The target is a PepSY domain-containing protein from Rhodobacterales, with this sequence: MRKLTLAVLLAAAPLMAFAEGDMIAVDSELGTTEEAVQAKLVEMGYEVRKMDMEGGMIEAYAVKGDQMLEVYVSPETGMVTKVGED

We start from this antibody Fv, with VH and VL each numbered sequentially: VH: QVQLVQSGAEVKKPGSSVKVSCKASGYTFTDNSIHWVRQAPGQGLEWIGWINPLVGYTEYNEKFKGKATITADESTNTAYMELSSLRSEDTAVYYCARLGRETAFDYWGQGTLVTVSS VL: DIQMTQSPSTLSASVGDRVTITCRSSQSVQFSKGRNFLEWYQQKPGKAPKLLIYKASNLQSGVPARFSGSGSGTEFTLTISSLQPDDFATYYCFQDMSYPYTFGQGTKVEVK

In silico complex, binder last:
Amino acid sequence: MRKLTLAVLLAAAPLMAFAEGDMIAVDSELGTTEEAVQAKLVEMGYEVRKMDMEGGMIEAYAVKGDQMLEVYVSPETGMVTKVGED
Amino acid sequence: QVQLVQSGAEVKKPGSSVKVSCKASGYTFTDNSIHWVRQAPGQGLEWIGWINPLVGYTEYNEKFKGKATITADESTNTAYMELSSLRSEDTAVYYCARLGRETAFDYWGQGTLVTVSS
Amino acid sequence: DIQMTQSPSTLSASVGDRVTITCRSSQSVQFSKGRNFLEWYQQKPGKAPKLLIYKASNLQSGVPARFSGSGSGTEFTLTISSLQPDDFATYYCFQDMSYPYTFGQGTKVEVK
Repeated sequence: MRKLTLAVLLAAAPLMAFAEGDMIAVDSELGTTEEAVQAKLVEMGYEVRKMDMEGGMIEAYAVKGDQMLEVYVSPETGMVTKVGED
Repeated sequence: QVQLVQSGAEVKKPGSSVKVSCKASGYTFTDNSIHWVRQAPGQGLEWIGWINPLVGYTEYNEKFKGKATITADESTNTAYMELSSLRSEDTAVYYCARLGRETAFDYWGQGTLVTVSS
Repeated sequence: DIQMTQSPSTLSASVGDRVTITCRSSQSVQFSKGRNFLEWYQQKPGKAPKLLIYKASNLQSGVPARFSGSGSGTEFTLTISSLQPDDFATYYCFQDMSYPYTFGQGTKVEVK
């Protein structure tokens, strides 16, 4: 009888406030629509400055701290395909 | 019909604190950051900081760290700014403003005059 | 810090005049090619600022077409093609490229 292996993993989650919220890279999953990508970025603490469709990709500009983030997301996979550089 | 309505004018003594409110309506409060801007009498505009109301993440102009504390309450669609250890140079009109998704500060509160008597 | 310097500080003009206000930033406010985080606000006494132009050249909804913005990098211009009585006000440029976000010192447009 061992249903208690689920004992709270929260200790691991809360203390990564720095590591997880700060990095978006190629293959990060954000979402398949402008609305979903915006919602995900807002949940991560970003201030979203622009959402657009460019070249069949979802383009987002967002700010958190001193980082200004530009990302491109595939609407088919929901995955980041490019970070920065125009 | 986006609207930001701020609390009324305050007269405070040096050393006290004040909490200014900014109630939002006409949009989904947690979709947009709220910024605070001040204007001392006869002076220009000065950016204080902002909050992401969904998660409570804040950023401050270094000049106002330790002076200003920005918070938000999702249940009342209200952002707050508290100013501590008030001095006469803190006398100003304080504005809240919403950052529009594809624009800039597209909606502003009416301003709250905080007067710190010398 | 990015310092924003406007010129002139005060401008006397008549209804119908073409008015030009310049804003210079001490560092680039261009994020990427064609993307400048530079705004123009209008403010009248006792009122909150009103957004006119965002991202250097985009006219905000509800703002009259006589207002336009141009420039990139470190030099920007607000133009009022034919000044109207409603346009006597103070104008501020603003950069939201780098912390701390900063306003210019303002340009007061007043009756000649």

All the structures and outcomes here are computed predictions, not measurements, and real binding may differ.

## Design 1: VL R35Y

The VL R35Y variant is predicted to bind far more strongly than the starting design. In CDR-L1, the arginine forms salt bridges with target E54, E59 and E70 and a hydrogen bond to target Y61. Tyrosine gives those up and lies against target K50 and Y61. Apparently a ring suits this surface better than a flexible charge does. We keep the mutation.

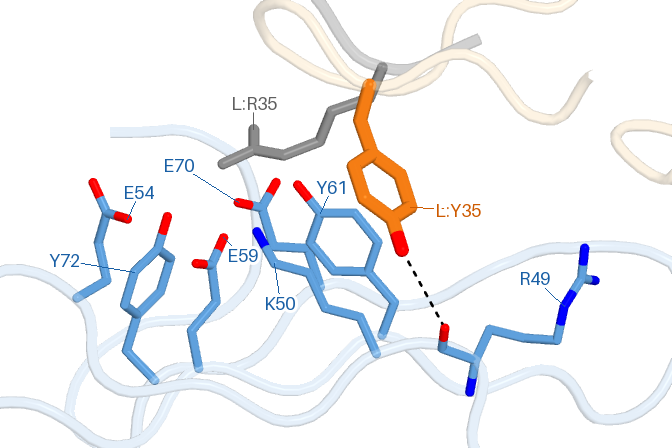
VL R35Y, with the old side chain in gray, the new one in orange, and target residues including K50, E54, E59, Y61 and E70 in blue. Only one of the repeated predictions is pictured each time, with dashes for its possible hydrogen bonds; some don't hold up in repeat predictions, and the text doesn't count them.

## Design 2: VL Y101F

With VL Y101F, the binder's hold is expected to be much looser than in the best design so far. The tyrosine hydrogen-bonds to target R49, whereas phenylalanine only grazes it. We have removed just a hydroxyl, so that bond probably matters a great deal. Tyrosine stays.

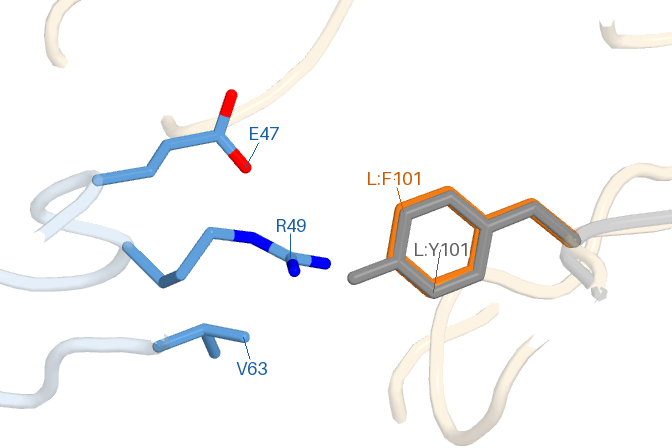
VL Y101F beside target E47, R49 and V63.

## Design 3: VH E102W

The VH E102W variant should, by prediction, bind far less tightly. The CDR-H3 glutamate touches target M51 and hydrogen-bonds to its backbone. Tryptophan rests against target E34 and M51 without that bond, and VL Y99 loses its bond to the backbone of target G65. Bulk seems a poor exchange for these polar contacts, and we leave it behind.

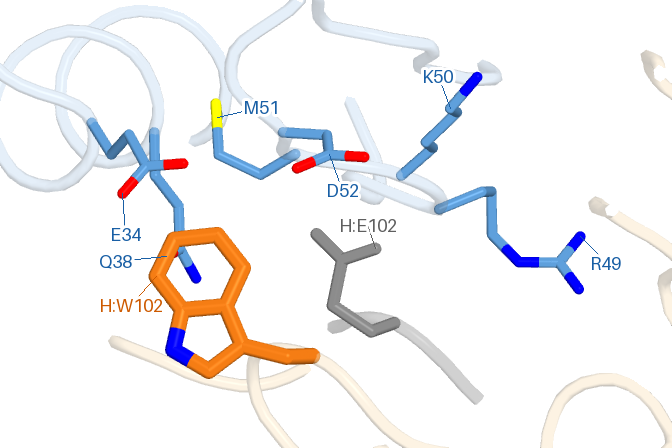
VH E102W near target E34, K50 and M51.

## Design 4: VH V55T

If we apply VH V55T, computed binding drops sharply. Valine sits against target E43, and threonine is nearly the same shape but more polar. Perhaps this spot needs a nonpolar group, but the variant cannot be placed reliably on the target, so we have no new contacts to explain the loss. We retain valine.

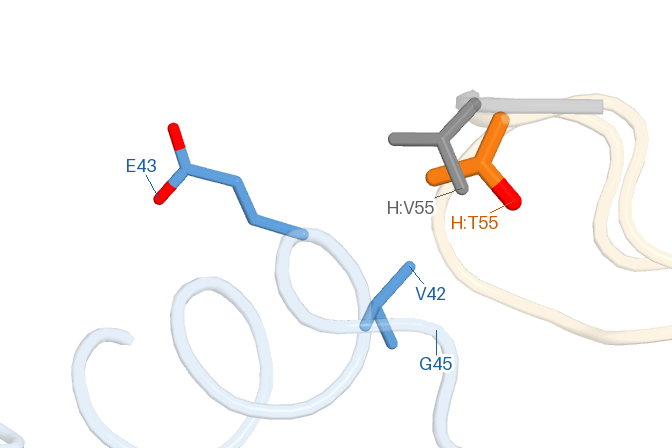
VH V55T with target V42, E43 and G45.

## Design 5: VH D31E/R101A and VL F31L

Combining VH D31E/R101A with VL F31L gives weaker predicted binding than the best design so far. VH position 31 hardly reaches the target with either acid. Alanine at VH 101 makes a backbone hydrogen bond with target K50, but lacks arginine's salt bridge to target E34 and hydrogen bond to target Q38. VL F31 covers target Y61, M68 and E70, while leucine meets only the first. Either smaller side chain could be responsible, and we take none of the three forward.

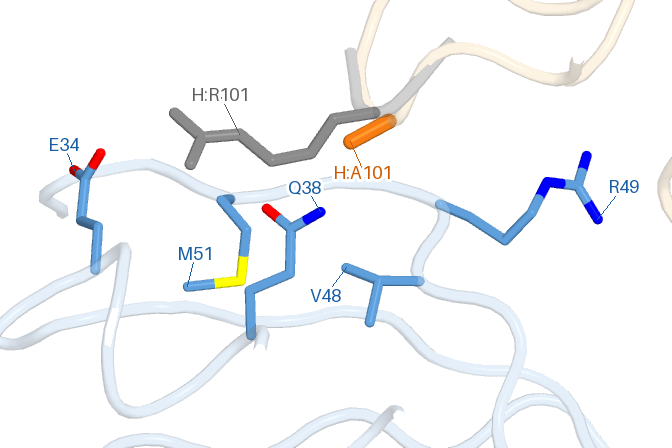
VH R101A among target E34, Q38, V48 and M51.

## Design 6: VL S98K

Provided VL S98K is present, the modelled hold on the target tightens. Neither serine nor lysine makes a lasting contact from this CDR-L3 position. Elsewhere, VL F31 picks up target L69, and VL Y35 gains a hydrogen bond to target D52. The effect may be indirect, since the lysine's own contacts don't explain it. We carry it forward.

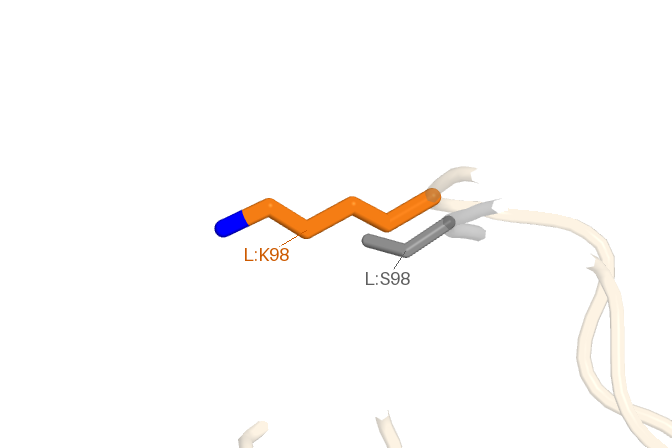
VL S98K, with no target residue close enough to draw.

## Design 7: VH D31I/S33G and VL M97Y

The variant with VH D31I/S33G and VL M97Y is expected to bind more tightly than the best design so far. At VH 31, aspartate only brushes target V42, while isoleucine settles against Q38 and V42 on the target's helix. At VH 33, glycine uses its backbone to hydrogen-bond to target E47, which was also serine's partner. At VL 97, methionine scarcely meets target M68, while tyrosine packs against it and hydrogen-bonds to target D86.

Fuller packing from both chains is a plausible explanation, but we cannot credit any one mutation. All three stay.

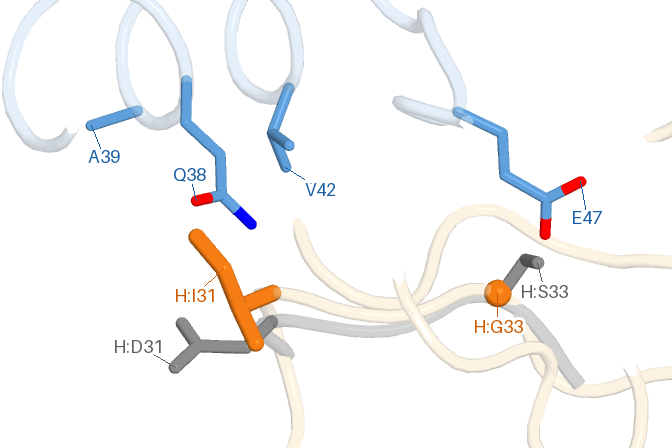
VH D31I/S33G facing target Q38, A39, V42 and E47.

## Design 8: VH L54P

If we introduce VH L54P, predicted binding goes down. Leucine spans V42 and E43 on the target's helix, and proline reaches only the valine. VH I31 also loses touch with target Q38. The shorter, more rigid residue probably fits the helix less well, and new contacts from CDR-L1 don't appear to compensate. Leucine remains.

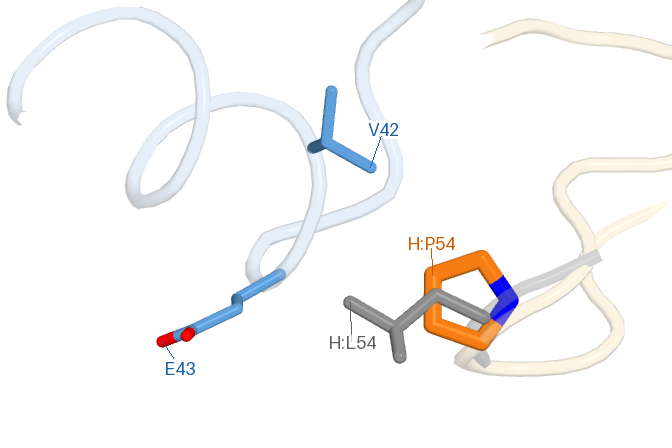
VH L54P next to target V42 and E43.

## Design 9: VH G33F/L54Y and VL Y101N

With VH G33F/L54Y and VL Y101N together, we expect much weaker binding. The original residues contact target E47, the target's helix and target R49, respectively, but the variant yields no dependable bound structure. Crowding by the two rings, or loss of the VL tyrosine's hydrogen bond, are only guesses. We discard the set.

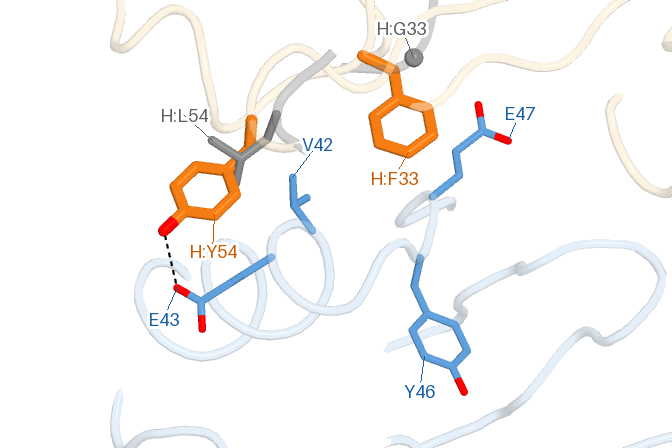
VH G33F/L54Y with target V42, E43, Y46 and E47.

## Design 10: VL K33D

With VL K33D in place, the binder's grip is predicted to loosen. The lysine has no stable partner on the target. Aspartate gains a hydrogen bond to target Y61, but brings its negative charge close to target E59 and E70. Meanwhile, VH E102 loses its salt bridge with target K50. Repulsion likely outweighs the new bond, and we keep lysine.

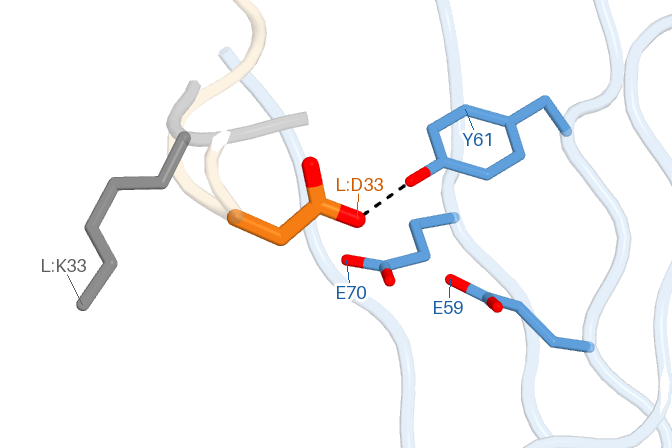
VL K33D beside target E59, Y61 and E70.

## Design 11: VH G33Y/W50E and VL Y97W

The variant carrying VH G33Y/W50E and VL Y97W should, as modelled, bind far less tightly. Tyrosine at VH 33 contacts target G45, Y46 and E47, but glycine's backbone bond to that glutamate is gone. At VH 50, a ring resting on target E47 becomes a like charge beside it. Tryptophan at VL 97 still touches target M68 but drops the bond to target D86. The charge clash is a natural suspect, though it isn't tested alone. None is kept.

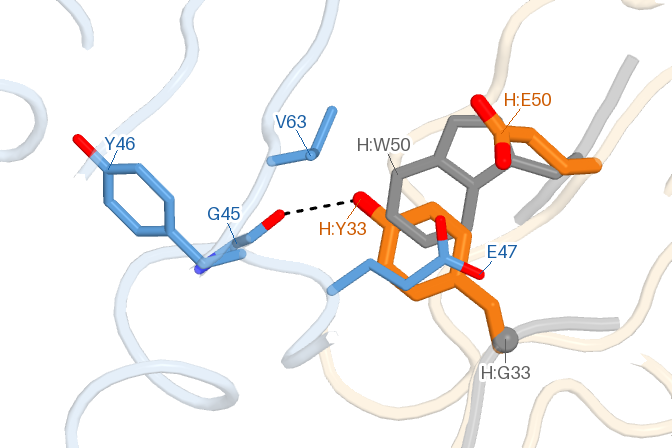
VH G33Y/W50E around target G45, Y46, E47 and V63.

## Design 12: VH G33I/E102K and VL F37N

If we apply VH G33I/E102K with VL F37N, computed binding falls steeply. Beforehand, VH G33 bonds to target E47, VH E102 pairs with target K50, and VL F37 lies against target R49 and M68. Reversing a paired charge or removing a ring could be costly, but the variant's placement is too uncertain to tell. We move on without these mutations.

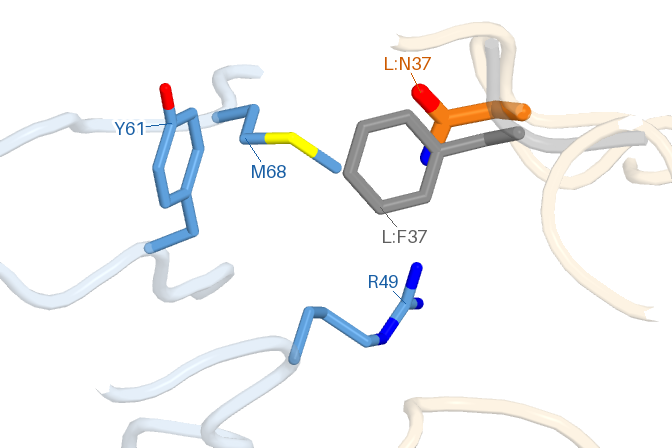
VL F37N, laid onto the earlier design's pose, near target R49, Y61 and M68.

## Design 13: VH N52H

The VH N52H variant is predicted to show weaker binding than the best design so far. Asparagine hydrogen-bonds to the backbone of target V42 and Y46, and histidine preserves both bonds while adding packing. Around it, though, VH I31, H35 and V55 lose their packing against target Q38, E47 and E43, respectively. The larger ring may be nudging its neighbours out of place. Asparagine stays.

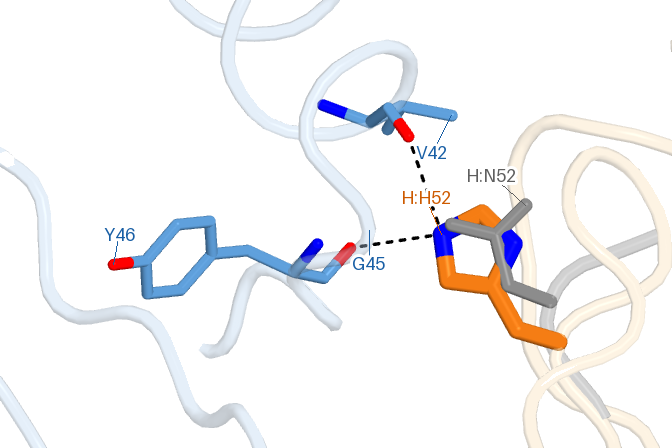
VH N52H against target V42, G45 and Y46.

## Design 14: VH L99P/E102G and VL Y35R

Once VH L99P/E102G and VL Y35R are present, the expected hold loosens greatly. We remove a leucine that lies on target E47 and R49, the glutamate paired with target K50, and the ring on target K50 and Y61. No trustworthy complex emerges to show what replaces those contacts. The first design already favors tyrosine over arginine at VL 35, and proline and glycine may also reshape CDR-H3. We drop all three.

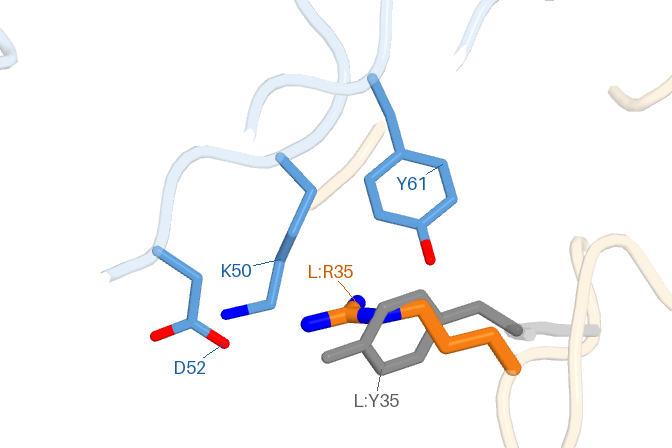
VL Y35R, laid onto the earlier design's pose, near target K50, D52 and Y61.

## Design 15: VH N52L

The VH N52L variant is expected to bind far less tightly. Leucine touches target V42, G45 and Y46, but its side chain cannot make asparagine's two hydrogen bonds to the target backbone. VL D96 also loses its salt bridge to target R49. Recall that histidine keeps both hydrogen bonds and costs less, which suggests that packing cannot replace them. Again we keep asparagine.

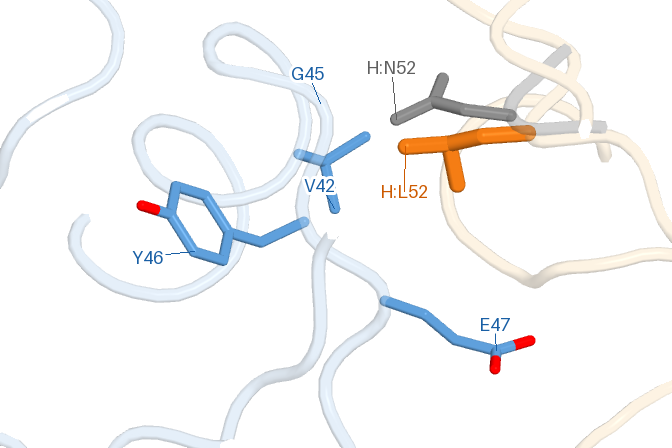
VH N52L with target V42, G45, Y46 and E47.

## Design 16: VH T103V

If we make VH T103V, predicted binding stays about level. Neither residue has a persistent contact with the target, which may be why the swap is tolerated, even though VH H35 and R101 each lose a contact. With no clear gain, we leave threonine in place.

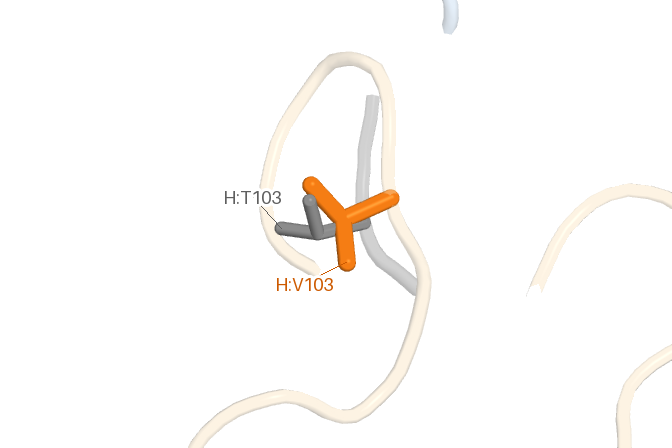
VH T103V, with no target residue near enough to show.

## The best design and what it teaches

Our best design overall is design 7, which carries VH D31I/S33G and VL R35Y/M97Y/S98K. It is predicted to bind far better than the start, and its interface is modelled with confidence.

Here is its sequence: VH: QVQLVQSGAEVKKPGSSVKVSCKASGYTFTINGIHWVRQAPGQGLEWIGWINPLVGYTEYNEKFKGKATITADESTNTAYMELSSLRSEDTAVYYCARLGRETAFDYWGQGTLVTVSS VL: DIQMTQSPSTLSASVGDRVTITCRSSQSVQFSKGYNFLEWYQQKPGKAPKLLIYKASNLQSGVPARFSGSGSGTEFTLTISSLQPDDFATYYCFQDYKYPYTFGQGTKVEVK

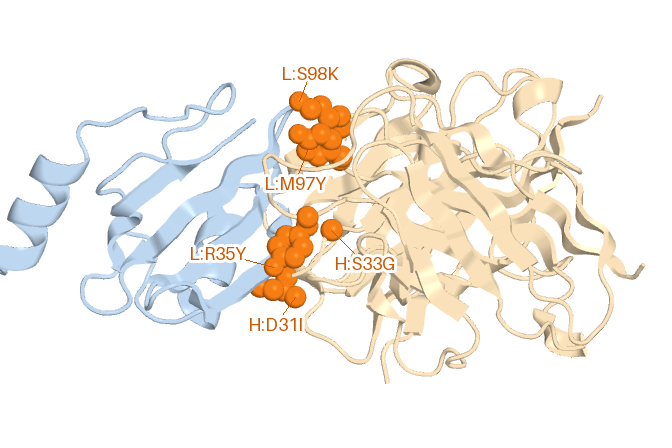
The whole final complex, with the target in pale blue, the binder in pale orange, and side chains that differ from the start as orange spheres.

So what does this target want? Along its strands, the predictions favor aromatic residues: VL Y35 on target K50 and Y61, and probably VL F31, F37 and Y97 around target M68. They favor a tyrosine hydroxyl at VL 101 for target R49, which also pairs with VL D96. Target E47 is held by VH G33, H35, W50 and L99, and a small residue at VH 33 looks preferable, although larger ones appear only in combinations.

At the target's helix and the loop after it, the predictions favor a compact hydrogen-bonding residue at VH 52 and aliphatic side chains at VH 54, 55 and possibly 31. VH R101 and E102 supply matching charges for target E34 and K50, and lysine is preferred at VL 98 for reasons that remain unclear.

Finally, the predictions advise against placing acids beside the target's glutamates, putting proline at VH 54, and trading the hydrogen bonds at VH 52, VH 102 or VL 101 for nonpolar packing.